Engineer: The target is an ArnR1-like winged helix-turn-helix domain-containing protein, possibly just one domain of it, and the binder is a nanobody.

Target sequence: MDWDKYGFVSASKYRKKVVLALQKKPKTPKEIEEEVGYHLSHVSNTLGELSDEGIVRCLTEKRSKGRVYGLTKLGEEIAQQLVK

Starting nanobody: QVQLVESGGGSVQAGGSLRLSCAASGKISDDYIYGWFRQAPGKEREGVAALLSWSGSTYYADSVKGRFTVSLDNAKNTVYLQMNSLKPEDTALYYCAADDTRRNGGSGLDDAEYWGQGTQVTVSA

Co-folded model of the target and the binder:
């Protein structure tokens, strides 16, 4: 477990909810917005932060409309720790 | 150090099925994402499906949902793409891709580290 990255996620309500939303399956920013209720620009910005830290990954081409994101293995480990 | 080799392409009539294989050589960690991409003449390469090896989670492009299935045989280090109910618009060169998610999280899977040579799928009306 990378506890520094866990701390990065757990320090933000937005990062926590986005990570947990992706735990069941990969999703677009719009699908995440519909689930967690945050503004789409916040969801997209949060996905960028998580991607930069290796917690999520875009599973489509980077220029695709409706990018789909999933948890990396690190992201899955963090999500599992968050729900304990 | 990883090589990906696709096979199983060919020509079929609309409504037919094909199964593509992507055999991986070398050591692949359980941190890998596998992806299938395709590129039709005159079009940009597009993502078709992905599989996250640690969770078994999958993603499919809307254009192929319900018709294509991606799967992994860990014992053979082989990723499959089962393509059913094929349409002429599925005609493309199909590529397998693999990437270690710990390497770089900032780009889409189209920036994957390893790619196969591609296998042609042609669907006639």
């Amino acid at each position: 477990m990378d506890w520094d990255k866990y701390g990065f996620v757990s320090a933000s309500k937005y990062r926590k909810k986005v990570v947990l939303a992706l735990q069941k399956k990969p999703k677009t920013p719009k699908e995440i917005e519909e689930e967690v209720g945050y503004h789409l620009s916040h969801v997209s910005n949060t996905l960028g932060e998580l991607s930069d830290e290796g917690i999520v990954r875009c599973l489509t081409e980077k220029r695709s409309k409706g990018r789909v994101y999933g948890l990396t293995k690190l992201g899955e480990e963090i999500a599992q720790q968050l729900v304990k | 150090q990883v090589q990906l080799v696709e096979s199983g392409g060919g020509s079929v009539q609309a409504g037919g099925s094909l199964r593509l294989s992507c055999a991986a050589s070398g050591k692949i960690s359980d941190d890998y994402i596998y992806g299938w991409f395709r590129q039709a003449p005159g079009k940009e390469r597009e993502g078709v499906a992905a599989l996250l090896s640690w969770s078994g989670s999958t993603y499919y492009a809307d254009s192929v949902k319900g018709r294509f299935t991606v799967s992994l045989d860990n014992a053979k280090n082989t990723v499959y793409l089962q393509m059913n109910s094929l349409k002429p618009e599925d005609t493309a060169l199909y590529y397998c891709a693999a990437d270690d998610t710990r390497r770089n999280g900032g780009s889409g899977l189209d920036d994957a580290e390893y790619w196969g040579q591609g296998t042609q799928v042609t669907v006639s009306a």

Where is the site?

Analyst: It spans the target's strands around R57 to L59 and V68 to L71, the loop between them, the helix beginning near K73, and the region around P26. Numbering is sequential along each chain, not an antibody scheme. All structures and outcomes here are computed predictions, with nothing measured experimentally.

Engineer: What does L109Q do in CDR3?

Analyst: It is predicted to be damaging, so the starting nanobody remains the working design. Leucine rests against target L59 and forms backbone hydrogen bonds with target C58 and T60. Glutamine only grazes those two, and neighboring CDR3 hydrogen bonds disappear. The hydrophobic side chain probably holds the loop in place.

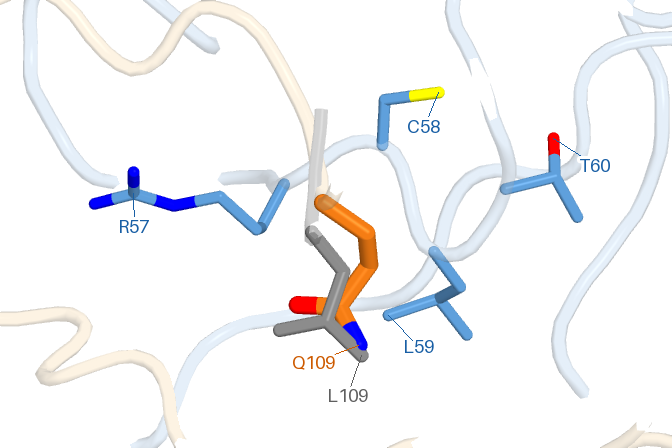
L109Q beside target R57 to T60, with the old side chain gray, the new one orange and target residues blue. These views use one predicted model apiece and draw its polar contacts as dashes; the discussion ignores those that don't recur across predictions.

Engineer: And S57L in CDR2?

Analyst: That variant is superior by the score and becomes the working design. Serine touches only target P26, while leucine also reaches K24 and K25. Proline rings and lysine stems offer nonpolar surface, which plausibly suits leucine.

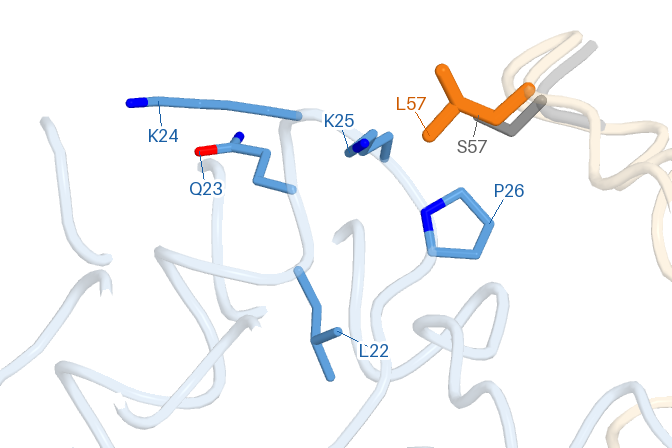
S57L with target L22 to P26.

Engineer: How does S107T fare in CDR3?

Analyst: It is predicted to be tolerated, with no gain, so serine stays. Serine's backbone hydrogen bond to target R57 gives way to faint contact with target C58 and K62, suggesting that bond is dispensable.

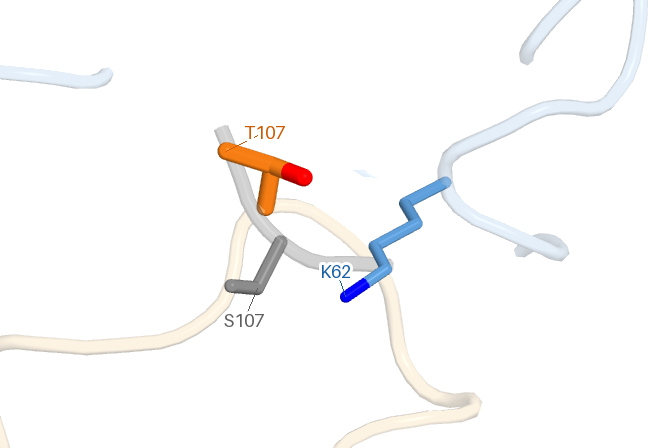
S107T near target K62.

Engineer: What about its neighbor, G108S?

Analyst: This edit is predicted to be advantageous and joins the working design. Glycine's backbone hydrogen bond to target R57 is replaced by serine packing against target C58. Binder E44 gains a salt bridge with target R63 and binder A50 meets target L59, though binder L109 loses its bond to T60. The benefit may come from the interface resettling.

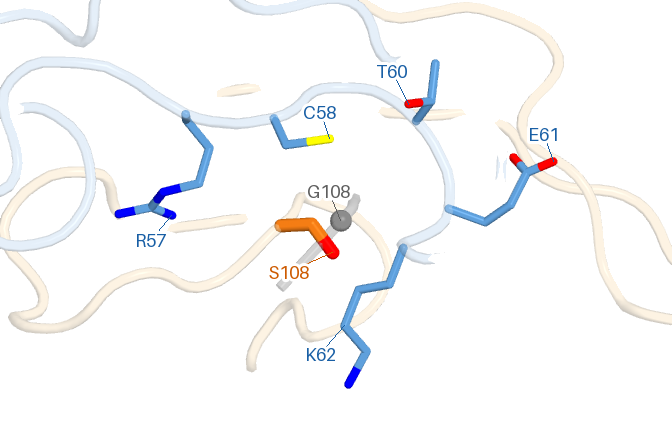
G108S with target R57, C58 and T60 to K62.

Engineer: What happens with I33S in CDR1?

Analyst: It is far inferior by the score, and is dropped. Isoleucine lies against target R57 and L59, whereas serine scarcely reaches R57. Binder L57 and Y59 lose contacts too. A small polar group likely leaves a gap in the hydrophobic center of the interface.

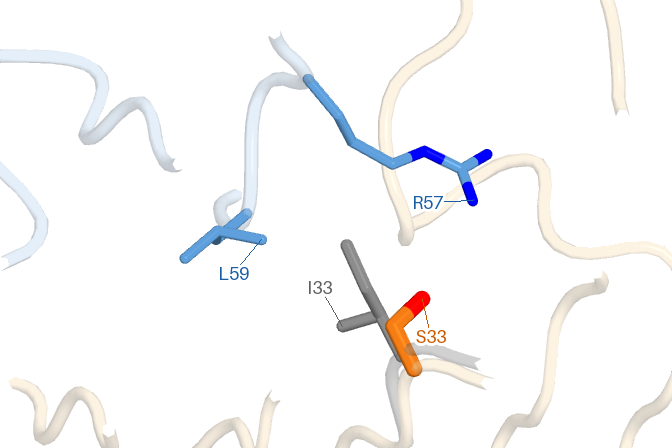
I33S facing target R57 and L59.

Engineer: And D31S, in the same loop?

Analyst: The score is essentially unchanged, so aspartate stays. Its salt bridge with target K73 becomes simple packing, while binder T101 gains a hydrogen bond to that lysine's backbone. The charge pair appears optional.

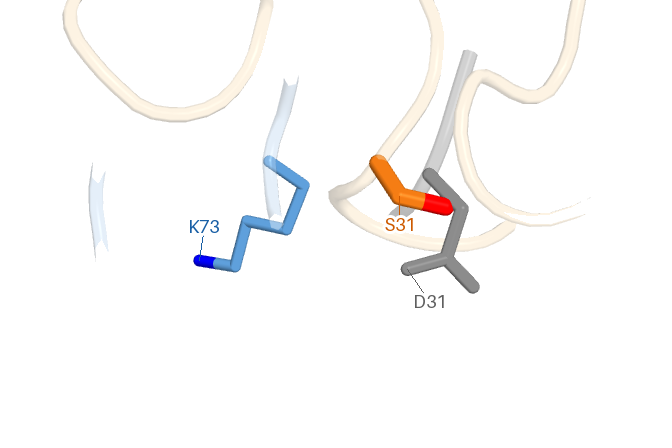
D31S beside target K73.

Engineer: What if the charge is kept, with D31E?

Analyst: That is predicted to be tolerated too, and is not adopted. The longer glutamate leans on target K73 without forming the salt bridge. With three side chains performing alike, this position seems permissive.

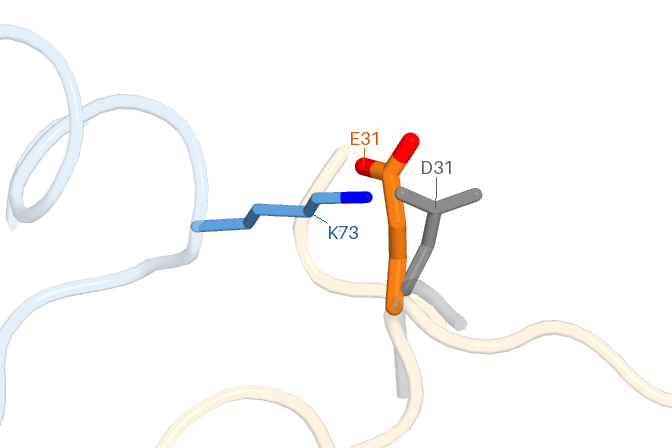
D31E beside target K73.

Engineer: How about D99Q in CDR3?

Analyst: The prediction is that it is damaging, so D99 remains. Aspartate forms a salt bridge with target R57, which neutral glutamine hardly contacts. The bridge from binder E44 to target R63 also goes. Pairing with R57 seems to matter more than the pairing at binder position 31.

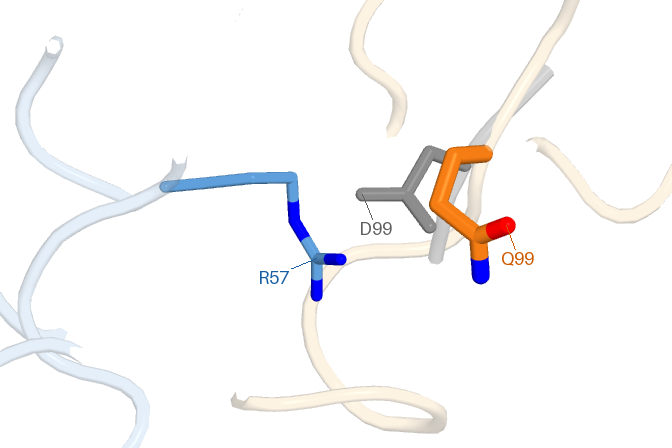
D99Q facing target R57.

Engineer: What does T101S do nearby?

Analyst: It comes out level by the score, and threonine is kept. Both residues sit against target T72, so threonine's methyl group apparently adds little.

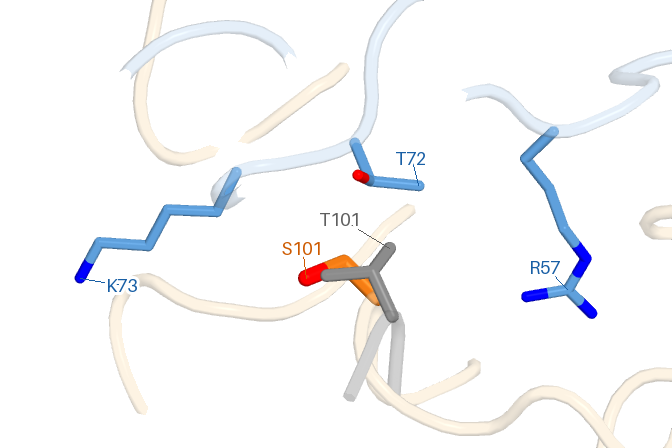
T101S with target R57, T72 and K73.

Engineer: Back in CDR2, what about L57I?

Analyst: It is predicted to be tolerated, without displacing leucine. Isoleucine keeps target P26 but gives up K24 and K25. Serine also touches only P26, so hydrophobic bulk may matter more than those particular lysine contacts.

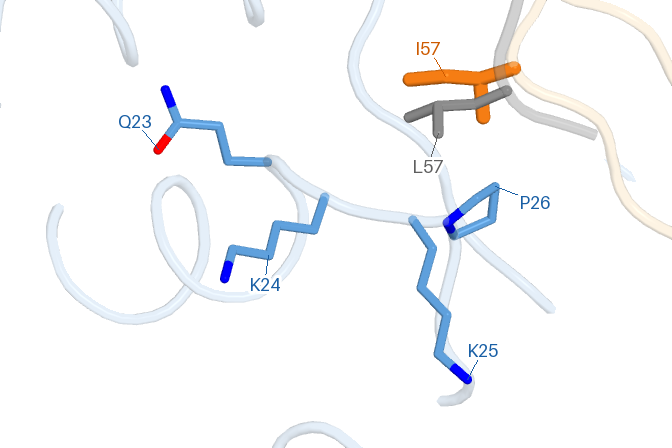
L57I with target Q23 to P26.

Engineer: And T101D in CDR3?

Analyst: This variant is inferior by the score and is set aside. Aspartate still meets target T72 and even adds a hydrogen bond to the target K73 backbone, so its contacts do not explain the decline. Since serine is acceptable, placing a negative charge here may be the cost.

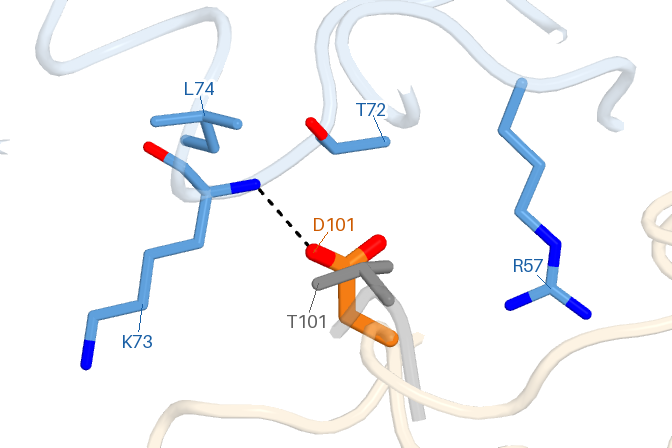
T101D with target R57 and T72 to L74.

Engineer: What comes of A50M in CDR2?

Analyst: It is predicted to be damaging, so alanine stays. Alanine fits against target L59, but methionine, though larger, makes only marginal contact, and binder Y59 loses that leucine as well. There is probably too little room for a long side chain.

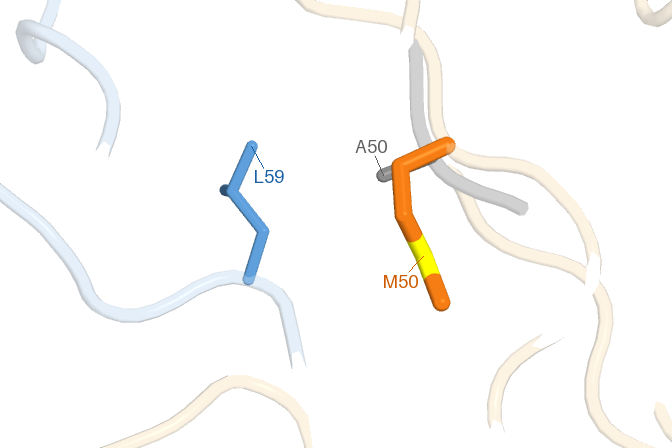
A50M near target L59.

Engineer: How does D30N in CDR1 compare?

Analyst: It makes no real difference to the score and is not carried forward. In the working design, aspartate only brushes target K73. Asparagine hydrogen bonds to it, but such a bond may be worth little when water competes for the lysine.

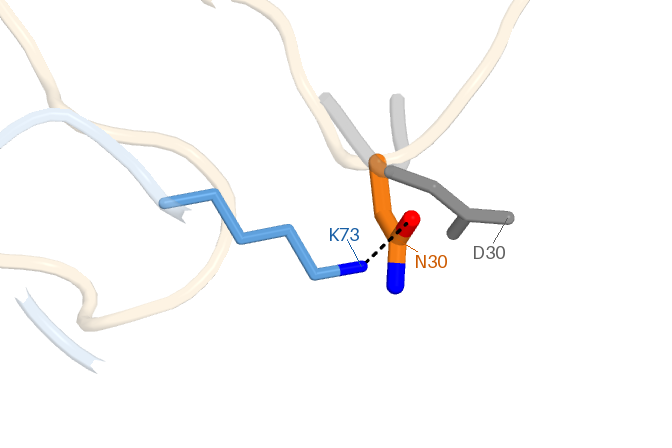
D30N beside target K73.

Engineer: What about Y59V in the binder's CDR2?

Analyst: That edit is predicted to be severely damaging and is rejected. Tyrosine spans target L59, T60 and V68, while valine touches V68 and P26. Binder E44, A50 and L57 each lose a contact too. The broad ring likely supports the surrounding interface in a way valine cannot.

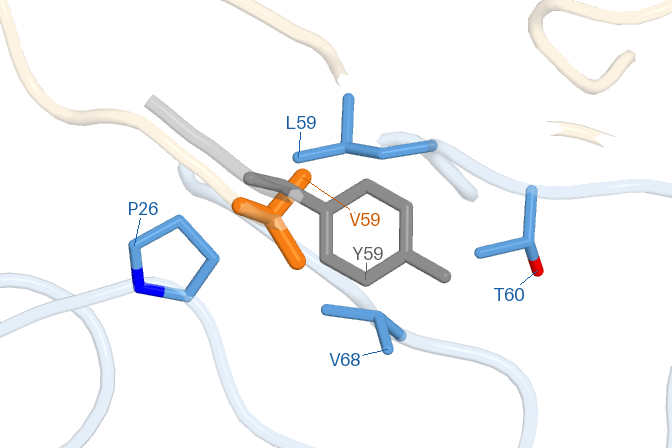
Y59V with target P26, L59, T60 and V68.

Engineer: And S108Q in CDR3?

Analyst: It is neither superior nor inferior by the score, so serine remains. Glutamine keeps target C58, reaches K62, and hydrogen bonds to R67 and the T60 backbone. Binder L52 meanwhile loses target L59. That loss, or the cost of ordering a flexible side chain, may offset the additions.

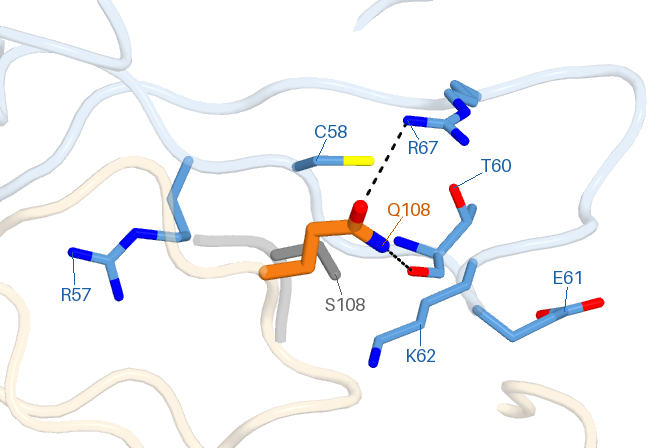
S108Q with target R57, C58, T60 to K62 and R67.

Engineer: What does W54Y do in CDR2?

Analyst: It is far superior by the score and enters the working design. Tyrosine retains tryptophan's packing against target T72, K73 and E76, adds L71, and hydrogen bonds to the L71 backbone. Binder Y59 also gains target P26, and binder T101 bonds to the K73 backbone, but both changes appear in neutral variants too. A ring tipped with a well-placed hydroxyl is the likelier explanation.

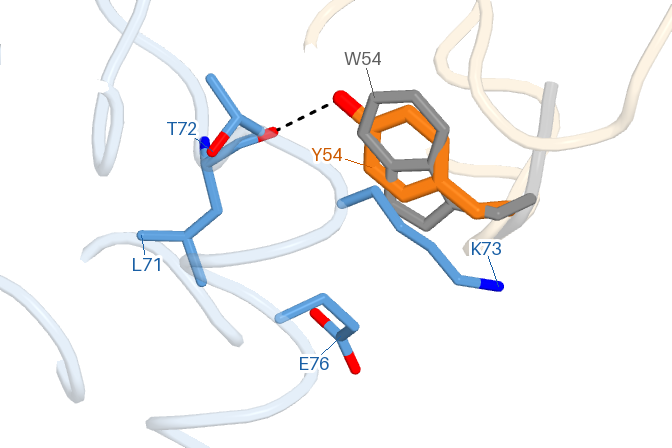
W54Y with target L71, T72, K73 and E76.

Engineer: What if L57S now restores the original serine?

Analyst: The reversal is predicted to be damaging, so leucine stays. Contact shrinks from target K24, K25 and P26 to P26 alone. This again points to a preference for hydrophobic bulk, even with binder Y54 present.

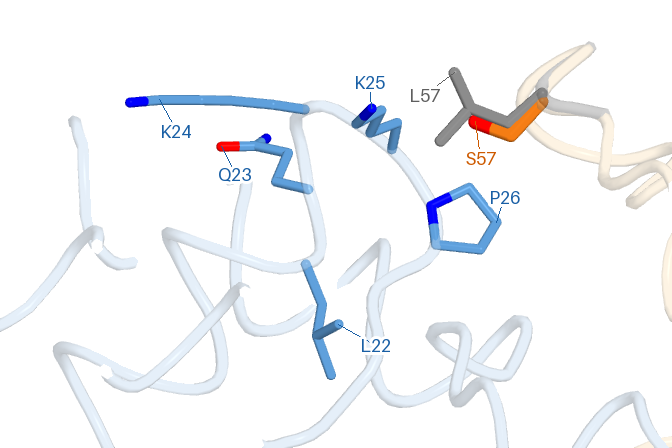
L57S with target L22 to P26.

Engineer: And L52M, also in CDR2?

Analyst: It is predicted to be tolerated but no better, and leucine is retained. Methionine keeps target L59 and adds P26, while binder A50 loses L59 and binder L57 loses P26. The packing seems merely redistributed.

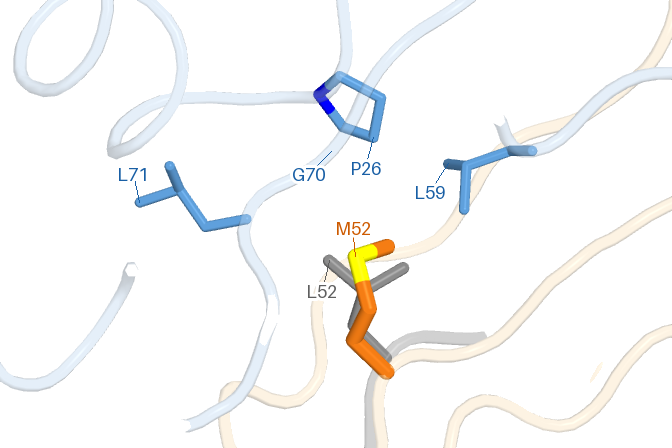
L52M with target P26, L59, G70 and L71.

Engineer: Which design comes out best overall?

Analyst: The one carrying S57L, G108S and W54Y. It is far superior to the start by the score, and its interface is predicted with confidence, although real binding is unknown.

Its sequence is: QVQLVESGGGSVQAGGSLRLSCAASGKISDDYIYGWFRQAPGKEREGVAALLSYSGLTYYADSVKGRFTVSLDNAKNTVYLQMNSLKPEDTALYYCAADDTRRNGGSSLDDAEYWGQGTQVTVSA

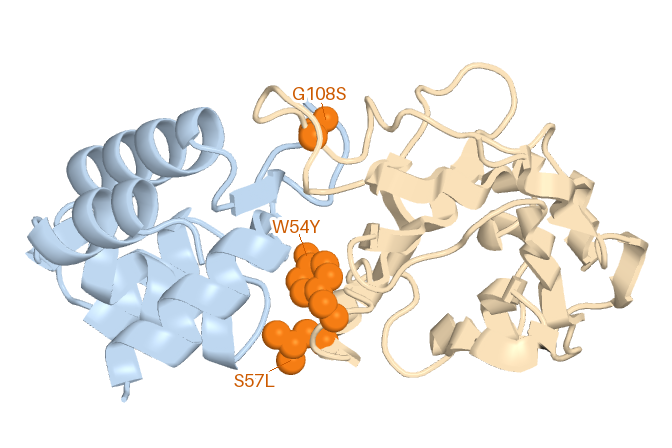
The whole final complex, with the target pale blue, the binder pale orange and side chains that differ from the start as orange spheres.

Engineer: So what does this target want from a binder?

Analyst: The predictions favor hydrophobic cover around target L59, supplied by binder I33 and L109, a small A50, and leucine or methionine at 52. They favor tyrosine at binder 59, over target T60 and V68, and at 54, where it can bond to the target L71 backbone. Binder 57 suits leucine or isoleucine against target P26, and binder 99 suits aspartate opposite target R57. Serine or glutamine serves better than glycine at binder 108, while 30, 31 and 107 accept the polar swaps tried.

The predictions argue against polar replacements at binder 33, 57 or 109, shrinking the ring at 59, enlarging 50, removing the charge at 99, or adding a negative one at 101.